Interviewer: The target is acyl carrier protein from Cyanophora: MSLSEQAILEQDKNIVSNIVQDILCEQISIEKTELNLDLYIYEDLKIDSLDLVEIIKQIEEKFDIKIDDSKILYMNTLEEFIDFTLQTIYMKHGFEYLQNKQF

The starting binder is a nanobody: QVQLQESGGGLVQAGGSLRLSCAASGSDFIILSVGWYRQAPGKQRELVAHSTSRGRTRYADSVKGRFTISRDNAKNTVYLQMNSLKPEDTAVYYCNALAALSEYGAGLYWGQGTQVTVSS

A model of the two together, with the target as the first chain:
């Protein structure tokens, strides 16, 4: 992986991370300063199934994707959730989507 | 692609110990996070132990103090040390891993499972 590819991947992950964190904070009424990438979504944030469905729906609408329910349930930390979302975006829209679209 | 293969399961008496291994193989990958899950007949698969890419660990309440997840990055192998085993630990144990590939992003991979049976 070239240096420019690494820089693009880092930028893309930051875009997705910021948006996912904004959606989380709005849905469960917490401040971004309470989040870090190692937090366990279900155990530390105590997100129930209704919150999760709404969070996933908002992510899907924001990025025009469909998140595979059978796999997302095995994402334990915020970072894993973000990484899986990024992979889902790349699979549907390709690697240039996040750089080309304003968020 | 990444392949995961569990080993080390078997029959053990209550109070005994087992060490499960999960070997990762493939090309152009880095293991980010790893988990051990178990599934008893008629039950849903449940998280037993998890280790993040930064080394934070979490355990199911039922196994805390008895089980330890670890990894050997040189061997691309994840371990579950299971001590003080109980009959209720009887299940098929699966490892999974979130791995970064040469393609951008990360993939979730599962092993085939290894049976652990704890006799009373």
């Amino acid at each position: 992986m070239s240096l420019s590819e690494q820089a693009i991947l880092e930028q893309d992950k930051n875009i997705v991370s910021n948006i996912v964190q904004d959606i989380l904070c709005e849905q469960i009424s917490i401040e971004k300063t309470e989040l870090n990438l190692d937090l366990y979504i279900y155990e530390d944030l105590k997100i129930d199934s209704l919150d999760l469905v709404e969070i996933i729906k908002q992510i899907e609408e924001k990025f025009d994707i469909k998140i595979d329910d059978s796999k997302i349930l095995y994402m334990n930390t915020l970072e894993e959730f973000i990484d899986f979302t990024l992979q889902t975006i790349y699979m549907k829209h390709g690697f240039e989507y996040l750089q080309n679209k304003q968020f | 692609q990444v392949q995961l293969q569990e080993s080390g399961g078997g029959l053990v008496q209550a109070g005994g110990s087992l060490r499960l291994s999960c070997a990762a193989s493939g090309s152009d990958f880095i293991i980010l996070s790893v988990g051990w899950y178990r599934q008893a007949p008629g039950k849903q698969r449940e998280l037993v132990a998890h280790s993040t890419s930064r080394g934070r660990t979490r355990y199911a309440d039922s196994v805390k103090g008895r089980f330890t997840i670890s990894r050997d990055n040189a061997k691309n192998t994840v371990y579950l040390q299971m001590n003080s085993l109980k009959p209720e630990d009887t299940a098929v144990y699966y490892c999974n891993a979130l791995a970064a590939l040469s393609e951008y992003g990360a993939g979730l991979y599962w092993g085939q499972g290894t049976q652990v049976t704890v006799s009373s």

With residues numbered sequentially along each chain, rather than by an antibody scheme, where do the two meet?

Designer: The binder's CDR2 faces acidic loops and helices around target Asp38, Tyr40, Asp44, Glu79 and Glu80. Its CDR3 and framework cover target Tyr74 and Met75, with CDR3 reaching on to Gln87 and Tyr90. All structures and outcomes here are computed, and none is confirmed by experiment.

Interviewer: What does L108T do in CDR3?

Designer: It ranks lower than the starting design, our incumbent. Leu108 rests against target Met75, and with threonine the model finds no reliable binding arrangement. A shorter, more polar side chain probably covers methionine less well.

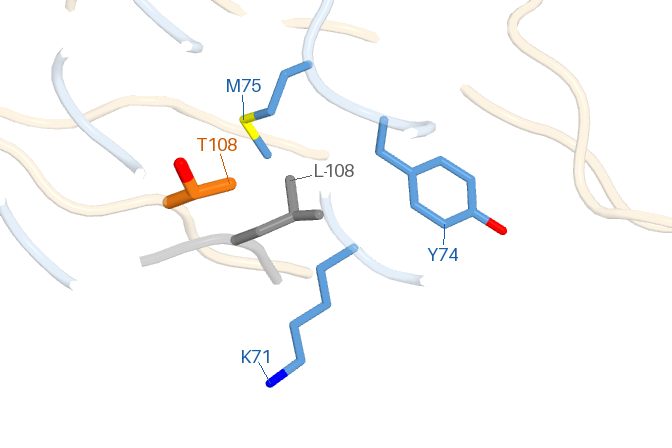
L108T near target Lys71, Tyr74 and Met75, with the old side chain gray, the new one orange and target residues blue. Throughout, dashed lines are the polar contacts of just the one model drawn; the discussion ignores those that don't recur across predictions.

Interviewer: And R58H with L108D?

Designer: Predicted affinity decreases sharply, and the placement becomes uncertain. In CDR2, Arg58 lies against target Tyr40 and forms a salt bridge with Asp44. Histidine is shorter and mostly uncharged, while Asp108 brings charge to a hydrophobic contact. Either could be responsible.

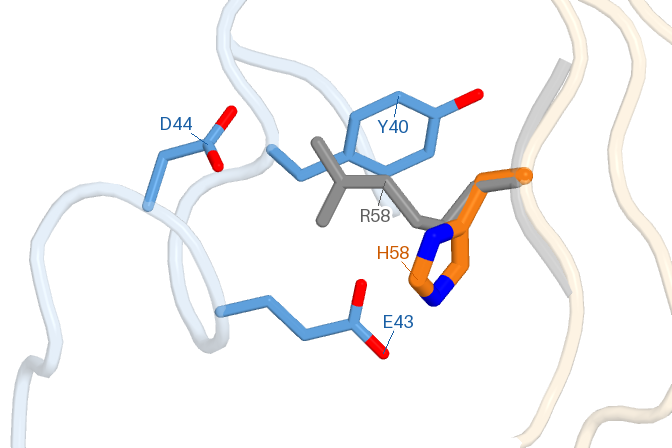
R58H laid onto the earlier pose, near target Tyr40, Glu43 and Asp44.

Interviewer: How about S33N with R58F?

Designer: That mutant comes out far behind, with no dependable complex predicted. Ser33, in CDR1, hydrogen-bonds to target Glu80, where asparagine may fit poorly. Phenylalanine at 58 also cannot replace the salt bridge.

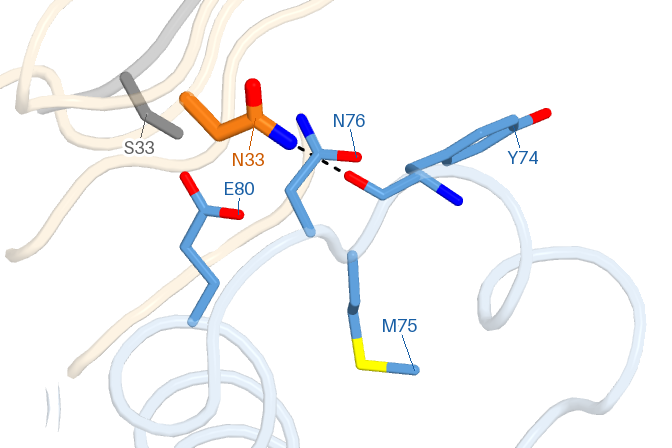
S33N near target Tyr74, Met75, Asn76 and Glu80.

Interviewer: What about S33I with A106G?

Designer: It is predicted to be strongly deleterious, again without a trustworthy pose. Isoleucine lacks the hydroxyl that bonds to target Glu80. Ala106 bonds to target Gln87 through its backbone, which glycine could make more mobile.

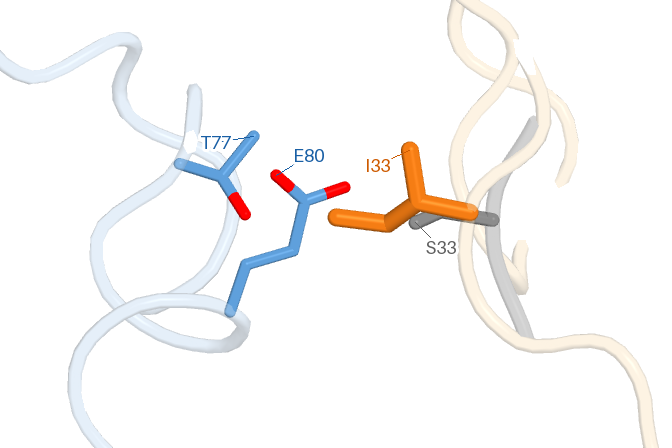
S33I laid onto the earlier pose, near target Thr77 and Glu80.

Interviewer: And R56L with L108W?

Designer: The pair is predicted to be neutral. Leu56, in CDR2, still touches target Asp38 but loses arginine's hydrogen bond there, its Tyr40 contact and its Asp44 salt bridge. Trp108 extends from target Met75 to Glu80 and Phe84, while binder Leu98 leaves Met75. The larger ring may offset the losses.

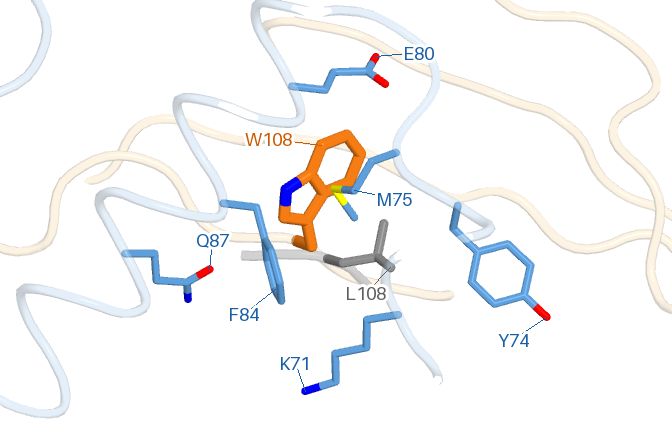
L108W near target Lys71, Tyr74, Met75, Glu80, Phe84 and Gln87.

Interviewer: What happens with R58N and Y104F?

Designer: The ranking hardly moves, so the incumbent stays. Asn58 keeps the contact with target Tyr40 and trades the Asp44 salt bridge for a hydrogen bond to Glu43. In CDR3, the ring at 104 switches from target Tyr90 to Phe95. Both look like even exchanges, though opposing effects could cancel.

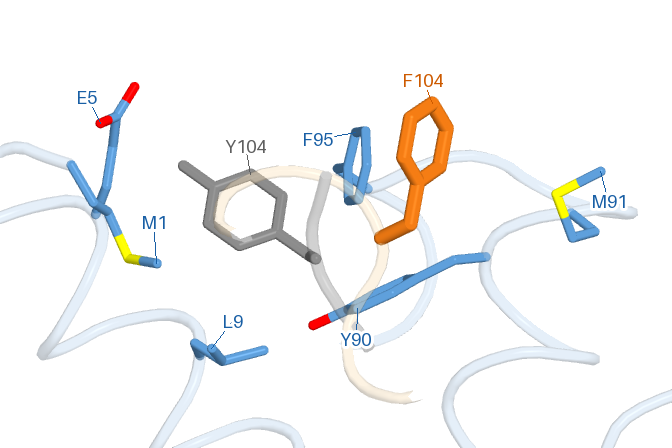
Y104F near target Met1, Glu5, Leu9, Tyr90, Met91 and Phe95.

Interviewer: And R56I with R58P?

Designer: This mutant ranks much lower and has no well-defined placement. Both salt-bridge partners of target Asp44 are removed, and proline may also distort the binder's strand.

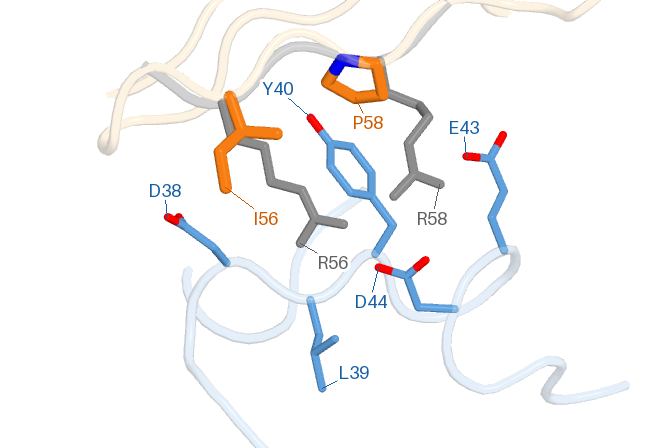
R56I and R58P laid onto the earlier pose, near target Asp38, Leu39, Tyr40, Glu43 and Asp44.

Interviewer: What does T52S do in CDR2?

Designer: Predicted affinity increases, making this the incumbent. Serine keeps threonine's hydrogen bond to target Asp38 but no longer presses against Asp38 and Tyr40. Binder Arg56 gains a backbone hydrogen bond with Tyr40, and Leu108 reaches target Lys71 and Tyr74, although Arg54 loses its Asp38 salt bridge. Removing the methyl may let the binder settle more comfortably.

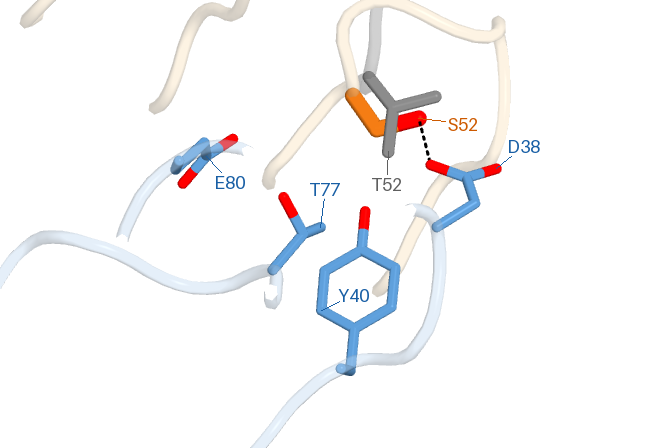
T52S near target Asp38, Tyr40, Thr77 and Glu80.

Interviewer: And R54P, in the same loop?

Designer: It falls far behind in the prediction. Arg54 lies along target Leu37 and Asp38 and forms a salt bridge with Glu79, whereas proline makes no lasting contact. Binder Ser52 and Ser53 also lose their hydrogen bonds, which a new salt bridge from Arg56 to target Asp38 does not make up for. Proline probably alters the loop's shape as well as its charge.

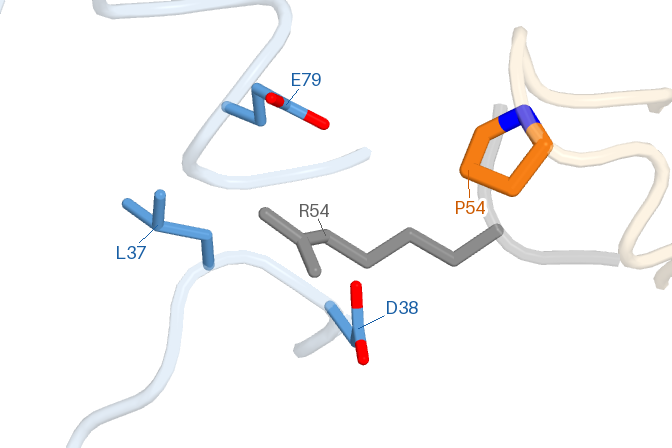
R54P near target Leu37, Asp38 and Glu79.

Interviewer: How about R54H with T57I?

Designer: Predicted affinity decreases steeply, and the pose is unresolved. Thr57 only grazes target Tyr40, so I suspect the loss of arginine's reach and charge at 54, though the pairing leaves that open.

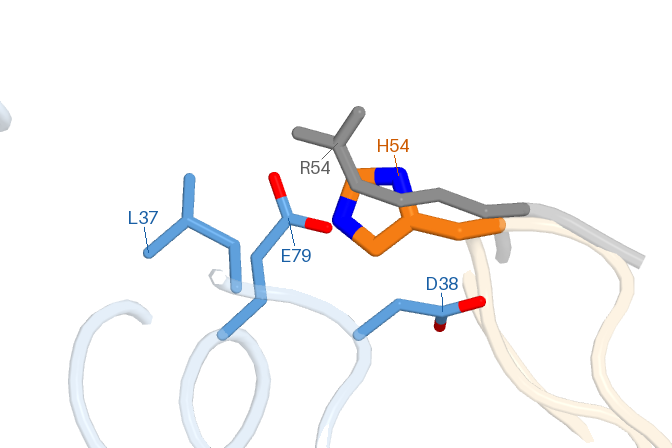
R54H laid onto the earlier pose, near target Leu37, Asp38 and Glu79.

Interviewer: And S33T with G107K?

Designer: The mutant ranks far lower. Thr33 preserves the hydrogen bond to target Glu80, and Lys107, in CDR3, meets target Gln87, which glycine only brushed. The framework gains contact with target Tyr74, but binder Arg54 loses Leu37 and Glu79, and Arg56 its hydrogen bond to Asp38. The binder may shift at CDR2's expense, and either mutation could cause that.

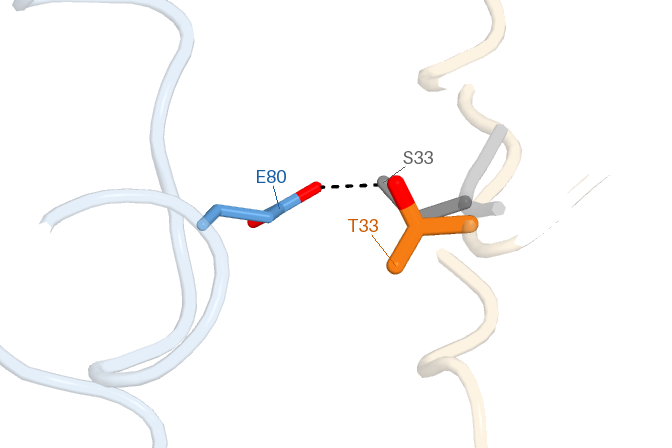
S33T beside target Glu80.

Interviewer: What about R56D with G105Y?

Designer: They are predicted to be highly deleterious, with no convincing complex. Asp56 would put negative charge near target Asp38 and Asp44, so repulsion is plausible. Gly105 has no stable target contact, but tyrosine could restrict CDR3's shape.

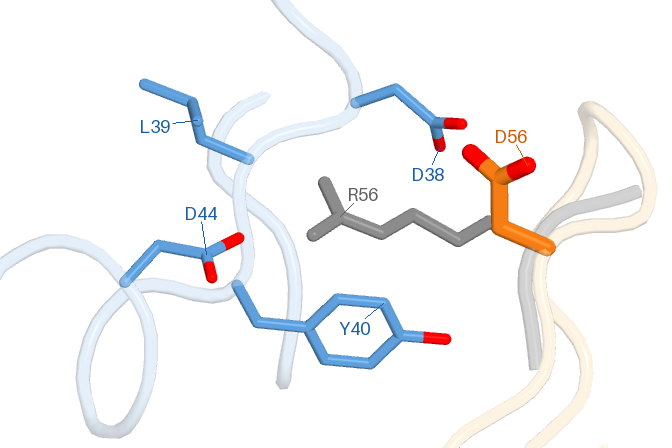
R56D laid onto the earlier pose, near target Asp38, Leu39, Tyr40 and Asp44.

Interviewer: And L98I with L108P, both in CDR3?

Designer: Predicted affinity is about unchanged. Both positions still touch target Met75, though Ile98 gives up Glu80 and Pro108 gives up Tyr74. Binder Leu101 picks up target Leu86, Gln87 and Tyr90, perhaps compensating for these and other losses. The incumbent stands.

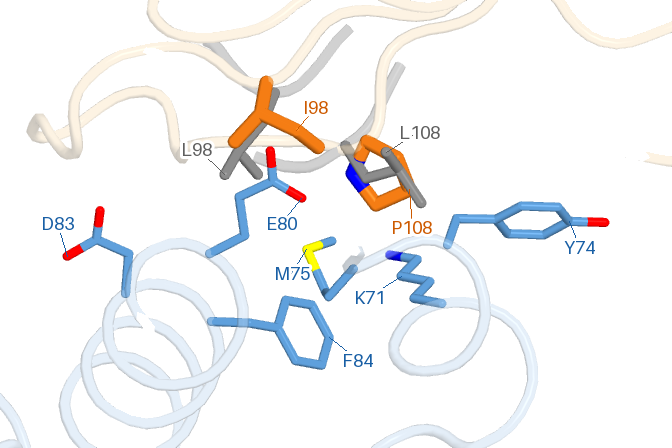
L108P and L98I near target Lys71, Tyr74, Met75, Glu80, Asp83 and Phe84.

Interviewer: How does S51T with S53G fare in CDR2?

Designer: It comes out behind in the prediction. Ser51 scarcely meets target Tyr40, and threonine has no consistent contact. Gly53 loses serine's hydrogen bond to target Glu79, which seems the likelier cause.

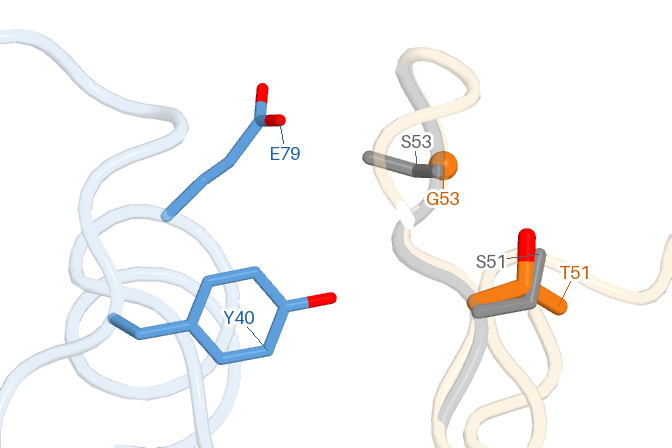
S53G and S51T near target Tyr40 and Glu79.

Interviewer: And E103G with A106V, in CDR3?

Designer: This pair is predicted to be beneficial and becomes the incumbent. Val106 keeps the backbone hydrogen bond to target Gln87 and adds side-chain packing against Asp83 and Gln87. Gly103 gives up only a marginal contact with target Phe95, and removes a negative charge near an acidic protein. Either change could help.

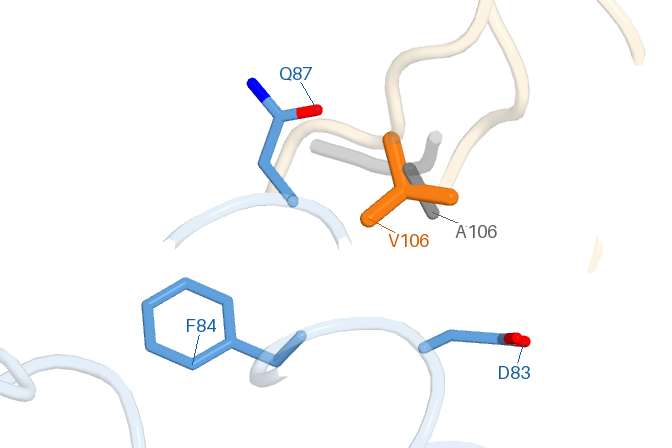
A106V near target Asp83, Phe84 and Gln87.

Interviewer: What about Y104H with L108H?

Designer: The ranking drops a long way. In this incumbent, Tyr104 nestles among target Met1, Glu5, Leu9, Tyr90 and Phe95, hydrogen-bonding to Glu5. His104 holds none of these. His108 keeps target Met75 but loses Lys71 and Tyr74. Histidine may be too polar for one or both of these largely hydrophobic spots.

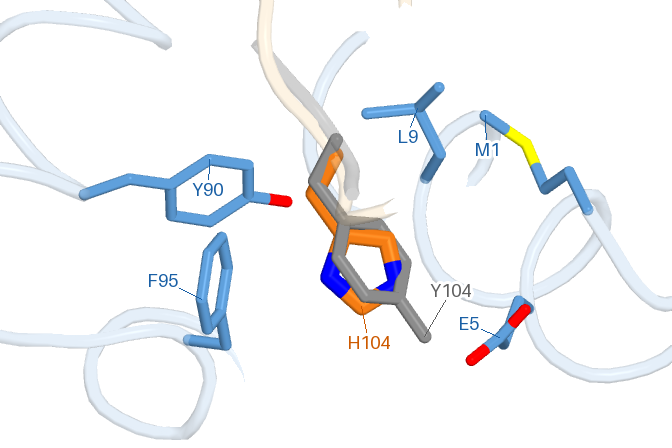
Y104H near target Met1, Glu5, Leu9, Tyr90 and Phe95.

Interviewer: And R58N with G107D?

Designer: The mutant comes out ahead in the prediction and takes over as incumbent. Asn58 again exchanges target Asp44 for Glu43. Asp107 forms a salt bridge with target Lys71, where glycine had no regular contact. The gain comes despite binder Val106 leaving Gln87 and Tyr104 leaving Leu9. Since R58N was neutral alongside Y104F, the new salt bridge is a plausible source.

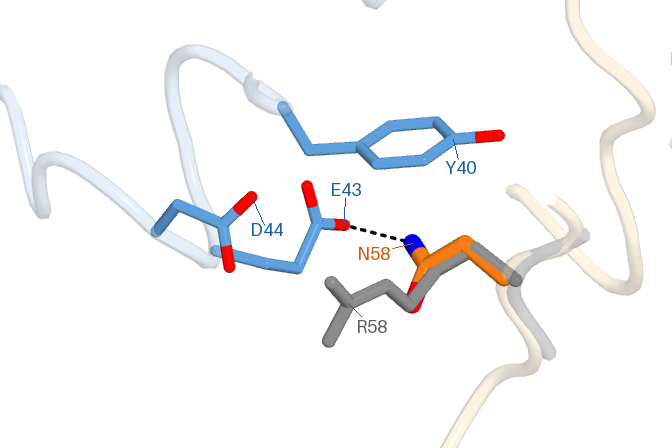
R58N near target Tyr40, Glu43 and Asp44.

Interviewer: What does S51L do together with the reversion N58R?

Designer: It ranks about level, so neither mutation is kept. Leu51 makes no persistent contact. Arg58 touches target Tyr40 and Glu43 and restores the Asp44 salt bridge in place of the Glu43 hydrogen bond. This suggests that either residue suits position 58, and fits a contribution from Asp107 without isolating it.

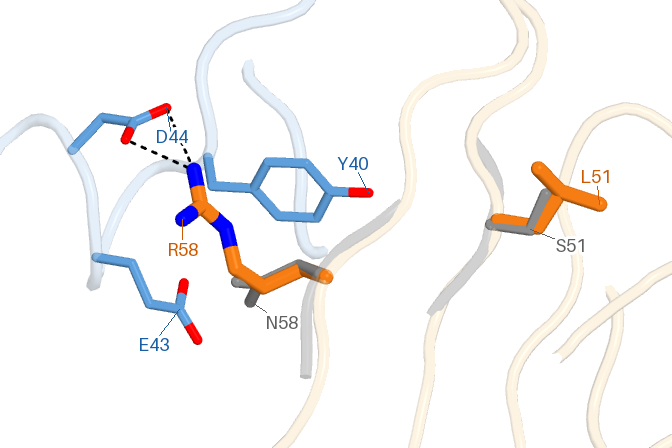
N58R and S51L near target Tyr40, Glu43 and Asp44.

Interviewer: Which design is best overall?

Designer: The one carrying T52S, R58N, E103G, A106V and G107D. It ranks far higher than the start and has a confidently predicted interface: QVQLQESGGGLVQAGGSLRLSCAASGSDFIILSVGWYRQAPGKQRELVAHSSSRGRTNYADSVKGRFTISRDNAKNTVYLQMNSLKPEDTAVYYCNALAALSGYGVDLYWGQGTQVTVSS

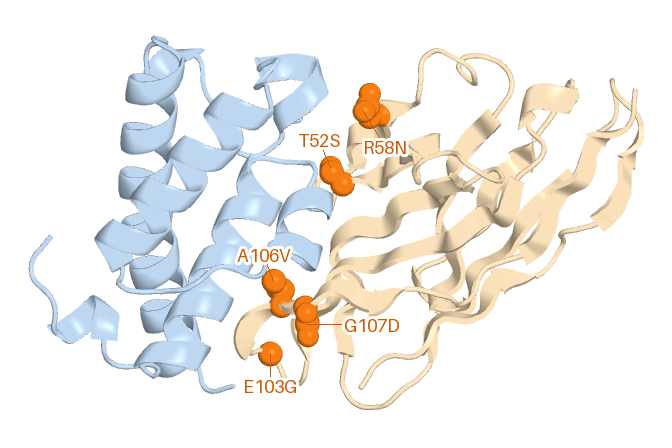
The final complex, with the target pale blue, the binder pale orange and side chains that differ from the start as orange spheres.

Interviewer: So what does this target want from a binder?

Designer: On its acidic side, the predictions favor hydrogen-bond donors and positive charge. Binder serines at 33, 52 and 53 pair with target Glu80, Asp38 and Glu79 respectively, and serine outranks threonine at 52. Binder Arg54 and Arg56 reach target Glu79 and Asp44, although leucine at 56 is tolerated alongside Trp108. Position 58 can be asparagine or arginine, lying against target Tyr40.

Around target Tyr74 and Met75, they favor hydrophobic side chains at binder positions 98 and 108. Further along, they favor tyrosine or phenylalanine at 104 near target Phe95, valine at 106 against Asp83 and Phe84, and aspartate at 107 facing Lys71, though these preferences come from paired mutations. Binder His50, Tyr37 and Trp110 also support the modelled interface but are never varied.

The clearest things to avoid are proline at 54 and threonine at 108. Paired mutations also argue against enlarging Ser33, losing the hydroxyl at 53, placing an acid at 56, or making 108 polar or charged.